A surface that mixes charged side chains, greasy ones and exposed backbone poses a chemical problem: a binder must cover the nonpolar parts without stranding polar groups away from water. Here that surface belongs to a helix-turn-helix transcriptional regulator from Alphaproteobacteria, and the binder is an antibody Fv. All structures and outcomes below are computed predictions about the interface, not measurements.

Target: MSELERSQQPESGPARNEGDVTLSPRQTECLFWVQEGKSSRDIGVILGVSHRIVERHVFRACQKLGVKTRLQAVIRARTLGIISDPPRSDRRPRYT

Starting design: VH: EVQLQESGPSLVKPSQTLSLTCSVTGDYIGDASLSWIRKFPGNKLEYMGYIFYDGSTYYHPSLKSRISITRDTSKNQHYLQLSSVTTEDTATYYCANFLLEYWGEGTLVTVSA VL: DIVLTQSPATLSVTPGDSVSLSCRASQSIGNRIHWYQQKSHESPRLLIKYPNRRQSGIPSRFSGSGSGTDFTLSINSVETEDFGMYFCQQNDLSSNTFGGGTKLEIK

In silico complex, binder last:
């Protein structure tokens, strides 16, 4: 699927419907990497797209989830089962 | 809908340079990265390299001395050049997005005298 | 460089059979394995990313599993349109490599 949002209908249904939120595959993938602590530029390197495209995906995900920040989007997506919790025992080596 | 289409000569003589074009419609290539892959007779796939959205490139080590991947964002096209070809370079050549999620139709290039 | 070894090279089955295709990595790649199908005269088609993420439009009879070095693509109740080549691909390190492929053919 293209990273562009032309085929998506971000406002097609009632806004902020609980339990009916559907993210695009790319939006979901961006939130997974946000959960892993990656910046939009890091995610762009991973996905092979400019950071502006990543930021657009995260923004659209926030709109669909009815939240204002990327951290809130990750938490909401986890709560809804759209992304899974990180099951690893330790994910903090890059800070030191 | 993003579409990729390879084009170029189907026959190349040994020692010449193979030159292919990947034309992209439905997306702007200045924001996206593109990969080249080839499939040999016998169904073996080889990842050849990519050009990143910032114009930087990566080439498979076995091809590094002979391969060039470039682009022209004003034409929305990517280019593959492979120099000093031999019959072992006979393959179907594909372009695909960076994550290999969608591919062009492929173009068969035969290297023979 | 990471080598992906697919087995068997050829798998002959009757429609309705269930099959498993193996992909083994020469070193651990975590979960960064992807599976492709390629039918005659077609381009490769992505089936599954990250062992078990089936792509949109891919029938539920396809599933994947594994981690580390050993990965499996399963096809439950093979249909006639499933015959063709299957490739695994990895991108866990700075390179991309493909397995040698498994040909799924009618018995």
């Amino acid at each position: 699927m293209s990273e562009l949002e032309r085929s998506q209908q971000p406002e097609s249904g009632p806004a902020r419907n609980e339990g009916d939120v559907t993210l695009s595959p790319r939006q979901t993938e961006c939130l997974f990497w946000v959960q892993e602590g990656k910046s939009s530029r890091d995610i762009g390197v991973i996905l092979g797209v400019s950071h502006r495209i990543v930021e657009r995906h995260v923004f659209r995900a926030c709109q669909k989830l009815g939240v204002k920040t990327r951290l809130q989007a990750v938490i909401r997506a986890r709560t809804l089962g759209i992304i899974s919790d990180p099951p690893r025992s330790d994910r903090r080596p890059r800070y030191t | 809908e993003v579409q990729l289409q390879e084009s170029g000569p189907s026959l190349v003589k040994p020692s010449q340079t193979l030159s292919l074009t990947c034309s992209v419609t439905g997306d702007y290539i200045g924001d996206a990265s593109l990969s080249w892959i080839r499939k040999f007779p016998g169904n073996k796939l080889e990842y050849m390299g990519y050009i990143f959205y910032d114009g930087s490139t990566y080439y498979h080590p076995s091809l590094k001395s002979r391969i060039s991947i470039t682009r022209d964002t004003s034409k929305n096209q990517h280019y593959l050049q492979l120099s000093s070809v031999t019959t072992e370079d006979t393959a179907t050549y594909y372009c695909a997005n960076f994550l290999l999620e969608y591919w062009g139709e492929g173009t068969l290039v035969t290297v023979s005298a | 460089d990471i080598v992906l070894t697919q087995s068997p090279a050829t798998l002959s089955v009757t429609p309705g059979d269930s099959v498993s295709l193996s992909c083994r990595a020469s070193q651990s790649i975590g979960n960064r394995i992807h599976w492709y199908q390629q039918k005659s005269h077609e381009s490769p088609r992505l089936l599954i990313k990250y062992p078990n993420r089936r792509q949109s439009g891919i029938p539920s009879r396809f599933s994947g599993s594994g981690s580390g070095t050993d990965f499996t693509l399963s096809i439950n109740s093979v249909e006639t349109e499933d015959f063709g080549m299957y490739f695994c691909q990895q991108n866990d390190l700075s390179s991309n490599t493909f397995g040698g492929g498994t040909k799924l053919e009618i018995k």

Numbering is sequential along each chain. Binder residues carry VH or VL, and all others are the target's. Each variant is made from, and compared with, the baseline, the best design so far.

VH D31 forms a salt bridge with R52, hydrogen-bonds backbone to backbone with S50 and rests on I53. With D to N at position 31, is predicted binding stronger or weaker? Weaker. No reliable pose emerges. Asparagine keeps the shape but lacks the charge, so the salt bridge probably helps anchor the starting design.

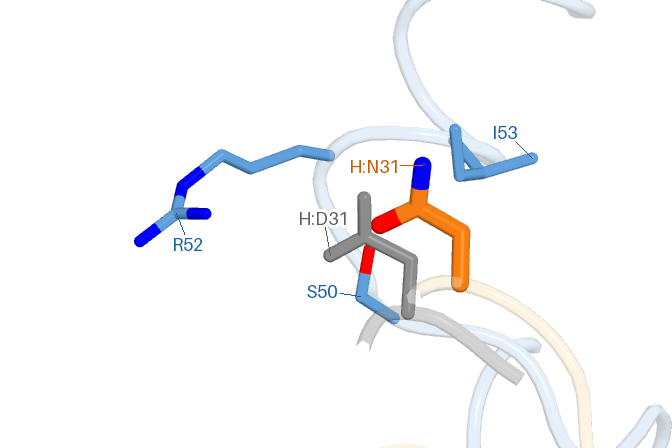
VH D to N at position 31 beside target S50, R52 and I53, with the old side chain gray, the new one orange and the target blue. Dashes in these pictures mark polar contacts in a single prediction; the discussion ignores those that don't recur across predictions.

VH F52 lies against V45 and G48, and VH Y53 against G48, V49 and S50. Do F to R at position 52 and Y to E at 53 make a better predicted binder? No, a worse one. Its placement is uncertain, perhaps because charged side chains cover this largely nonpolar stretch poorly.

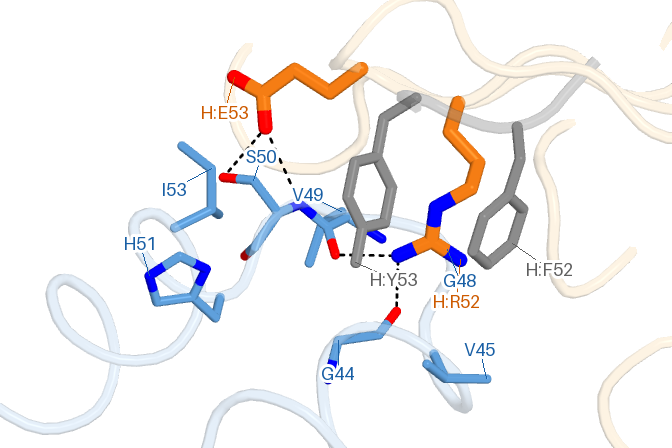
VH F to R at position 52 and Y to E at 53, with target V45, G48, V49 and S50.

VL N31 has no steady contact. What affinity change is expected from N to F at position 31? An increase, making this the baseline. The ring meets F32, W33, P86 and P87, and the pose shifts, bringing VL R32 onto W33 and VL P51 onto P87. Burying this aromatic and proline surface apparently outweighs losing VH D31's salt bridge and I53 packing, and one VH S33 bond to G48.

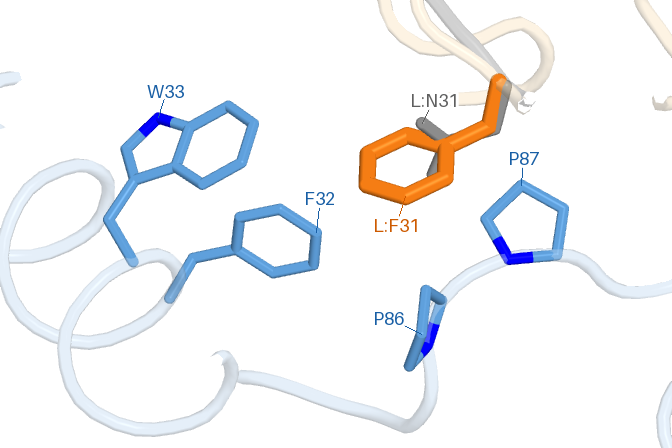
VL N to F at position 31, with target F32, W33, P86 and P87.

VH D31 now only grazes V49 and I53, VH S33 hydrogen-bonds to G48's backbone, VH Y53 covers G48 to S50, and VL R53 brushes T28 and F32. Take VH D to G at position 31, S to N at 33 and Y to F at 53, plus VL R to S at 53. Is modelled binding stronger or weaker? Much weaker. Without a dependable pose, no single mutation can be blamed.

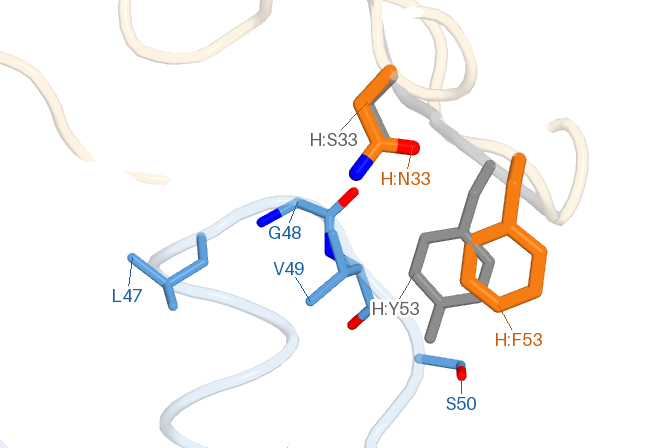
VH S to N at position 33 and Y to F at 53, with target L47 to S50.

Like VH D31, VL N52 makes only glancing contact, in its case with P87. Do VH D to E at position 31 and VL N to Q at 52 improve predicted binding? No, they worsen it. The longer side chains settle on I53 and P87 respectively, so the contacts leave the loss unexplained.

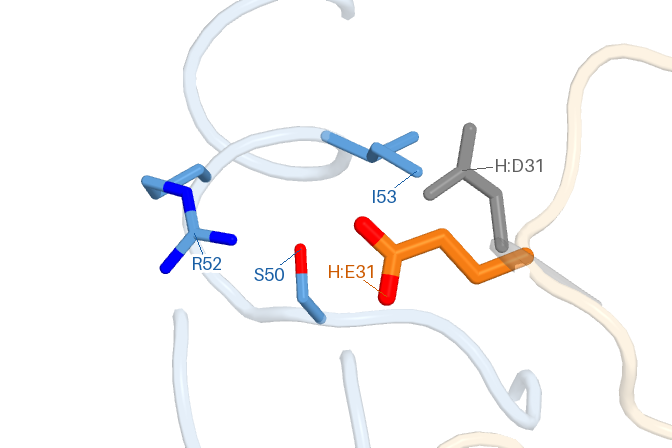
VH D to E at position 31, with target S50, R52 and I53.

VH E101 pairs with R26, though close to E29. VL R32 lies on W33 near the like-charged K38, VL P51 touches P87, and VH D31 remains marginal. What affinity change is expected from VH D to S at position 31 and E to G at 101, with VL R to L at 32 and P to A at 51? A large decrease. The pose is unresolved. Removing R26's partner is one plausible cause.

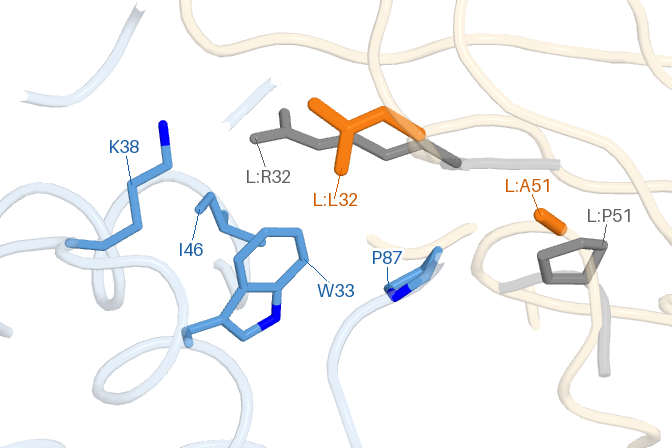
VL R to L at position 32 and P to A at 51, with target W33, K38 and P87.

VH S33 sits directly against G48, while VH D31 skims V49 and I53. With D to W at position 31 and S to Y at 33, is computed binding stronger or weaker? Far weaker. No convincing complex forms, possibly because large rings cannot fit so near the target's backbone.

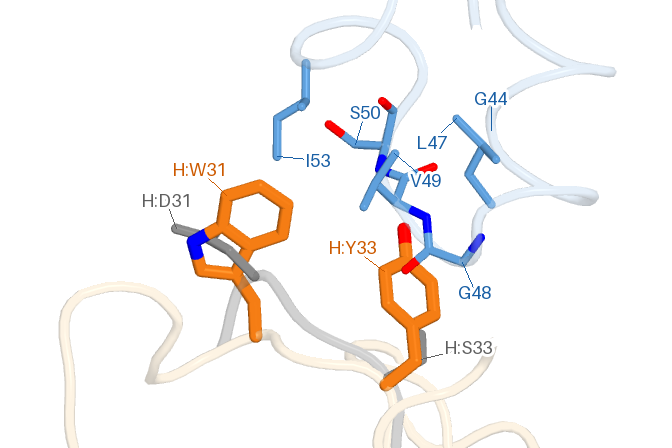
VH D to W at position 31 and S to Y at 33, with target G48, V49 and I53.

VH L99 packs against L47. Does L to S at position 99 make a better predicted binder? No, a worse one. Serine scarcely reaches R26 or L47. The pose shifts and VL R53 gains a salt bridge with E29, which seemingly fails to repay the lost packing in this setting.

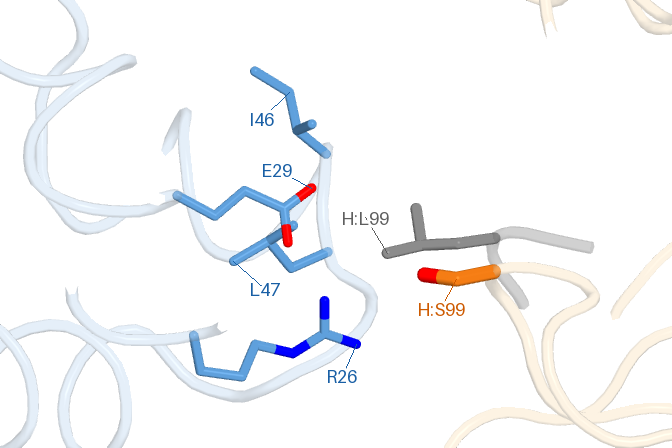
VH L to S at position 99, with target R26, E29 and L47.

VH Y53 covers G48 to S50, VL R32 touches W33 near K38, and VL N52 and VL R53 hardly engage. What affinity change is expected from VH Y to F at position 53, with VL R to L at 32, N to Q at 52 and R to M at 53? An increase, and all four carry forward. In a shifted pose, VH F53 and VL L32 keep their predecessors' packing, VL Q52 reaches P87, and VL M53 finds no steady partner. Relieving repulsion from K38 may help, though no mutation is isolated.

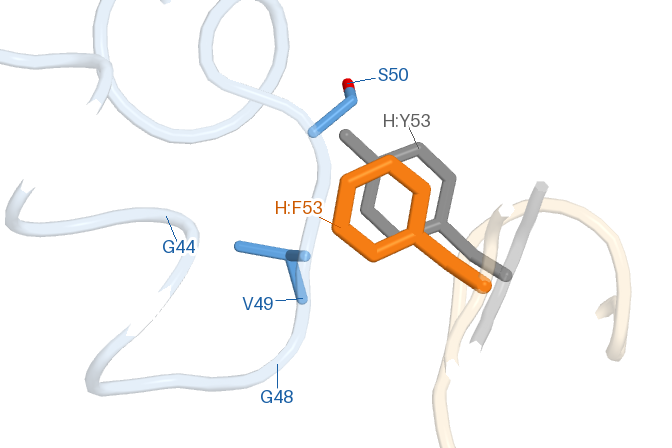
VH Y to F at position 53, with target G48, V49 and S50.

VH F98 rests on L47 and G48, and VL P51 on P87. With VH F to Q at position 98 and VL P to Y at 51, is predicted binding stronger or weaker? Much weaker. Both keep those partners, and the glutamine bonds to V45's backbone. VL F31 gains E36 and VL Y50 bonds to W33, but VL F31 loses P86 and VL Q52 loses P87. The tyrosine may crowd the proline loop, or glutamine may be a poor substitute for a ring.

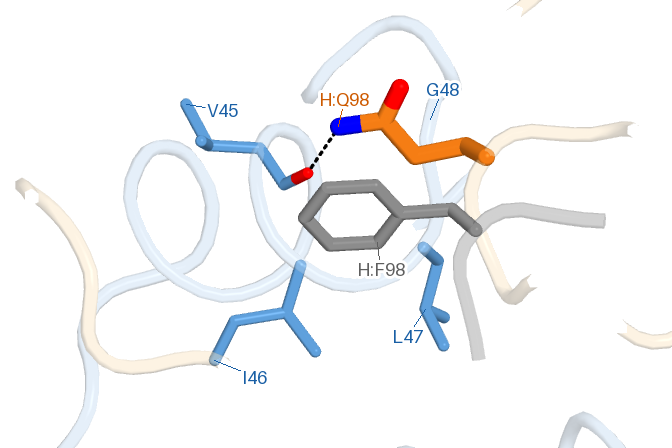
VH F to Q at position 98, with target V45 to G48.

VH D31 skims G48, V49 and I53, and VH S33 still bonds to G48. Do D to L at position 31 and S to V at 33 improve modelled binding? No, it becomes far worse, with no trustworthy pose. Valine lacks serine's hydroxyl, which may leave G48's backbone unpartnered.

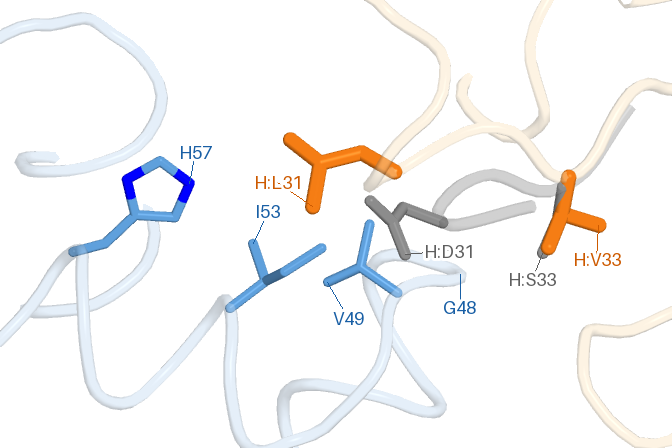
VH D to L at position 31 and S to V at 33, with target G48, V49 and I53.

VH N97 only brushes R26, much as VH D31 brushes G48, V49 and I53. What affinity change is expected from D to T at position 31 and N to D at 97? A decrease. The threonine has no stable contact, although VH I29 picks up I53. The new aspartate still hardly meets R26, so its charge may go unrewarded.

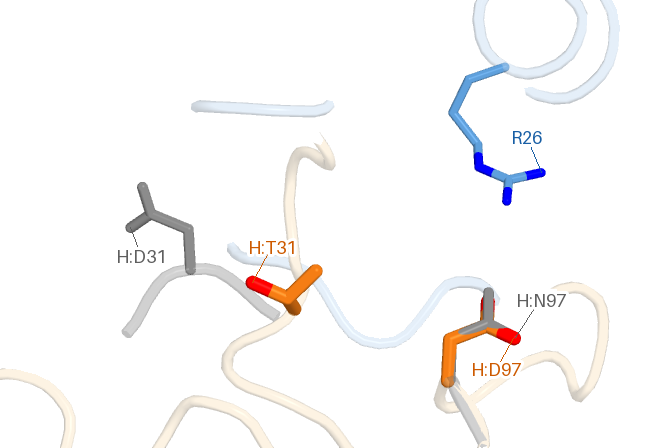
VH D to T at position 31 and N to D at 97, with target R26.

VH L99 touches L47, and VL F31 touches F32, W33, P86 and P87. With VH L to Q at position 99 and VL F to W at 31, is predicted binding stronger or weaker? Neither; about equal, so the baseline stays. Both retain their contacts, glutamine adding hydrogen bonds to R26 and E29 and tryptophan adding P93. The cost of stripping water from polar groups may cancel these gains.

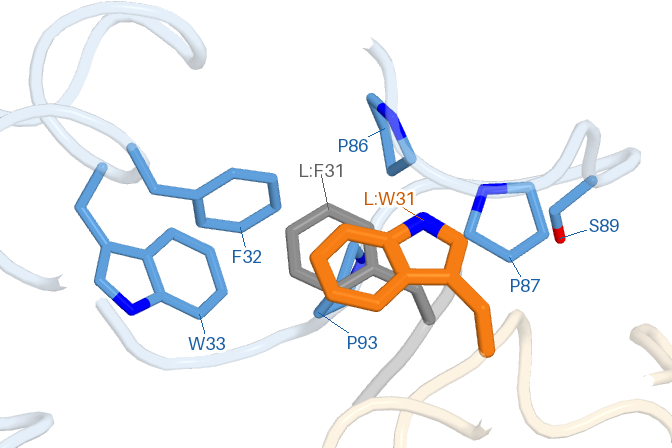
VL F to W at position 31, with target F32, W33, P86, P87 and P93.

VH F53 spans G48 to S50, and VH F98 covers L47 and G48. Do F to Y at position 53 and F to L at 98 make a better predicted binder? No, a worse one. Tyrosine keeps the same partners, but leucine only grazes V45 to G48, and VL L32 loses W33. Thinner packing at VH 98 is the likelier cause.

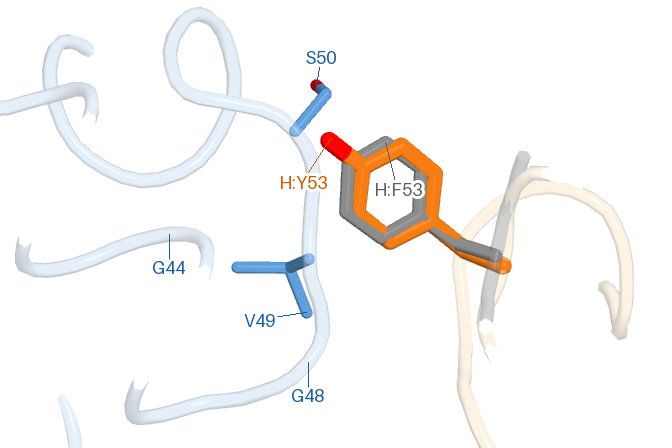
VH F to Y at position 53, with target G48, V49 and S50.

VH L34 has no steady contact, while VH L99 leans on L47. What affinity change is expected from L to W at position 34 and L to S at 99? An increase, and both join the baseline. Tryptophan makes no steady contact either, and serine again just skims R26 and L47. However, VL Y50 and VL M53 gain F32 and VL Y50 bonds to W33, while VL L93 leaves V45. Serine alone hurt an earlier baseline, so the tryptophan may act indirectly, or the intervening mutations may have changed what VH 99 needs.

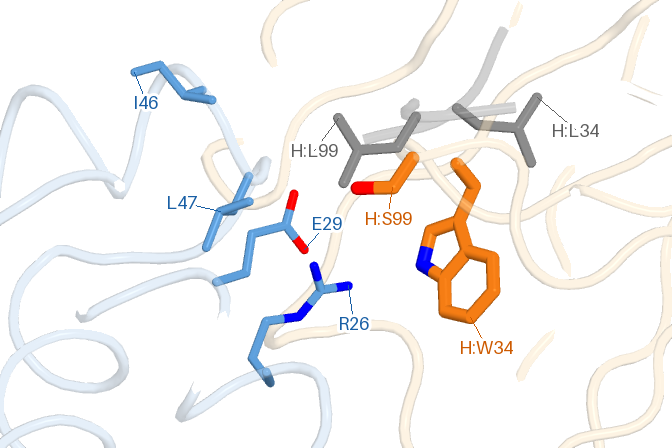
VH L to S at position 99 and L to W at 34, with target R26, E29 and L47.

VH Y58 has no steady partner, and VL P51 sits on P87. With VH Y to N at position 58 and VL P to A at 51, is computed binding stronger or weaker? Stronger, and both are kept. The asparagine also lacks a steady partner, while alanine retains P87. VL Q52 gains a hydrogen bond to D85's backbone, and VL S67 stops packing against R88. Alanine may let its loop adjust, though the two mutations are not separated.

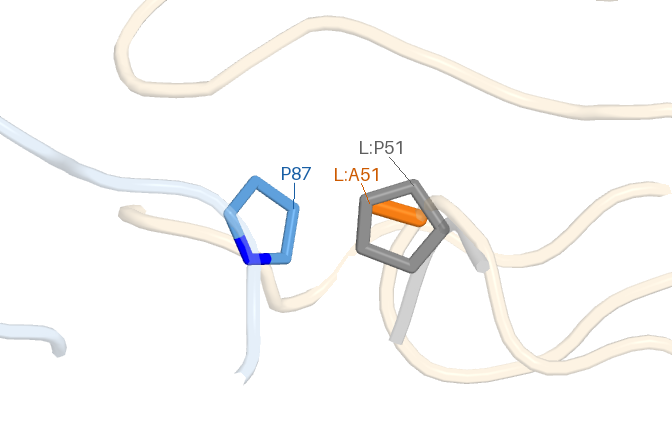
VL P to A at position 51, with target P87.

That variant is the best overall, with a confidently modelled interface and predicted binding far stronger than at the start.

Final design: VH: EVQLQESGPSLVKPSQTLSLTCSVTGDYIGDASWSWIRKFPGNKLEYMGYIFFDGSTNYHPSLKSRISITRDTSKNQHYLQLSSVTTEDTATYYCANFSLEYWGEGTLVTVSA VL: DIVLTQSPATLSVTPGDSVSLSCRASQSIGFLIHWYQQKSHESPRLLIKYAQMRQSGIPSRFSGSGSGTDFTLSINSVETEDFGMYFCQQNDLSSNTFGGGTKLEIK

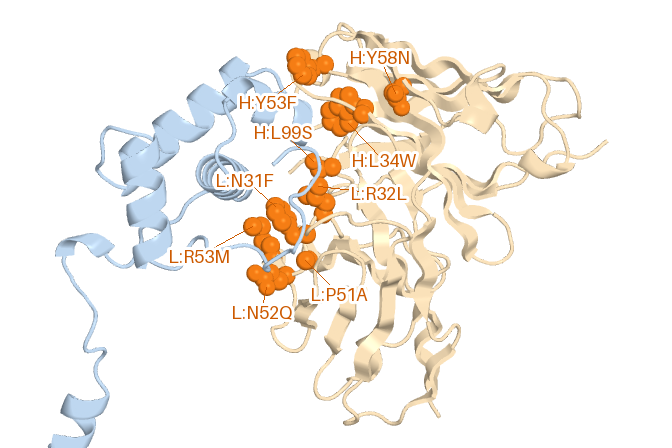
The final complex, with the target pale blue, the binder pale orange and side chains that differ from the start as orange spheres.

The predictions favor covering two largely nonpolar patches. The patch formed by F32, W33, P86 and P87 suits an aromatic ring at VL 31, the clearest single gain. Around it, the best design has nonpolar VL L32 and VL M53, small VL A51, and hydrogen bonds from VL Y50 and VL Q52. The stretch from V45 to S50 suits rings at VH 52, 53 and 98, with a small serine at VH 33 bonding to G48's backbone. Salt bridges complete the modelled interface: VH E101 with R26, VL K49 with E29, and VL D92 with R94.

The predictions also favor keeping VH D31, since every variant replacing it falls behind, though only one changes it alone. On the evidence of combined mutations, they discourage charges at VH 52 and 53, larger residues at VH 33, bulk at VL 51, and giving up VH F98 or VH E101. Added contacts alone do not ensure stronger predicted binding.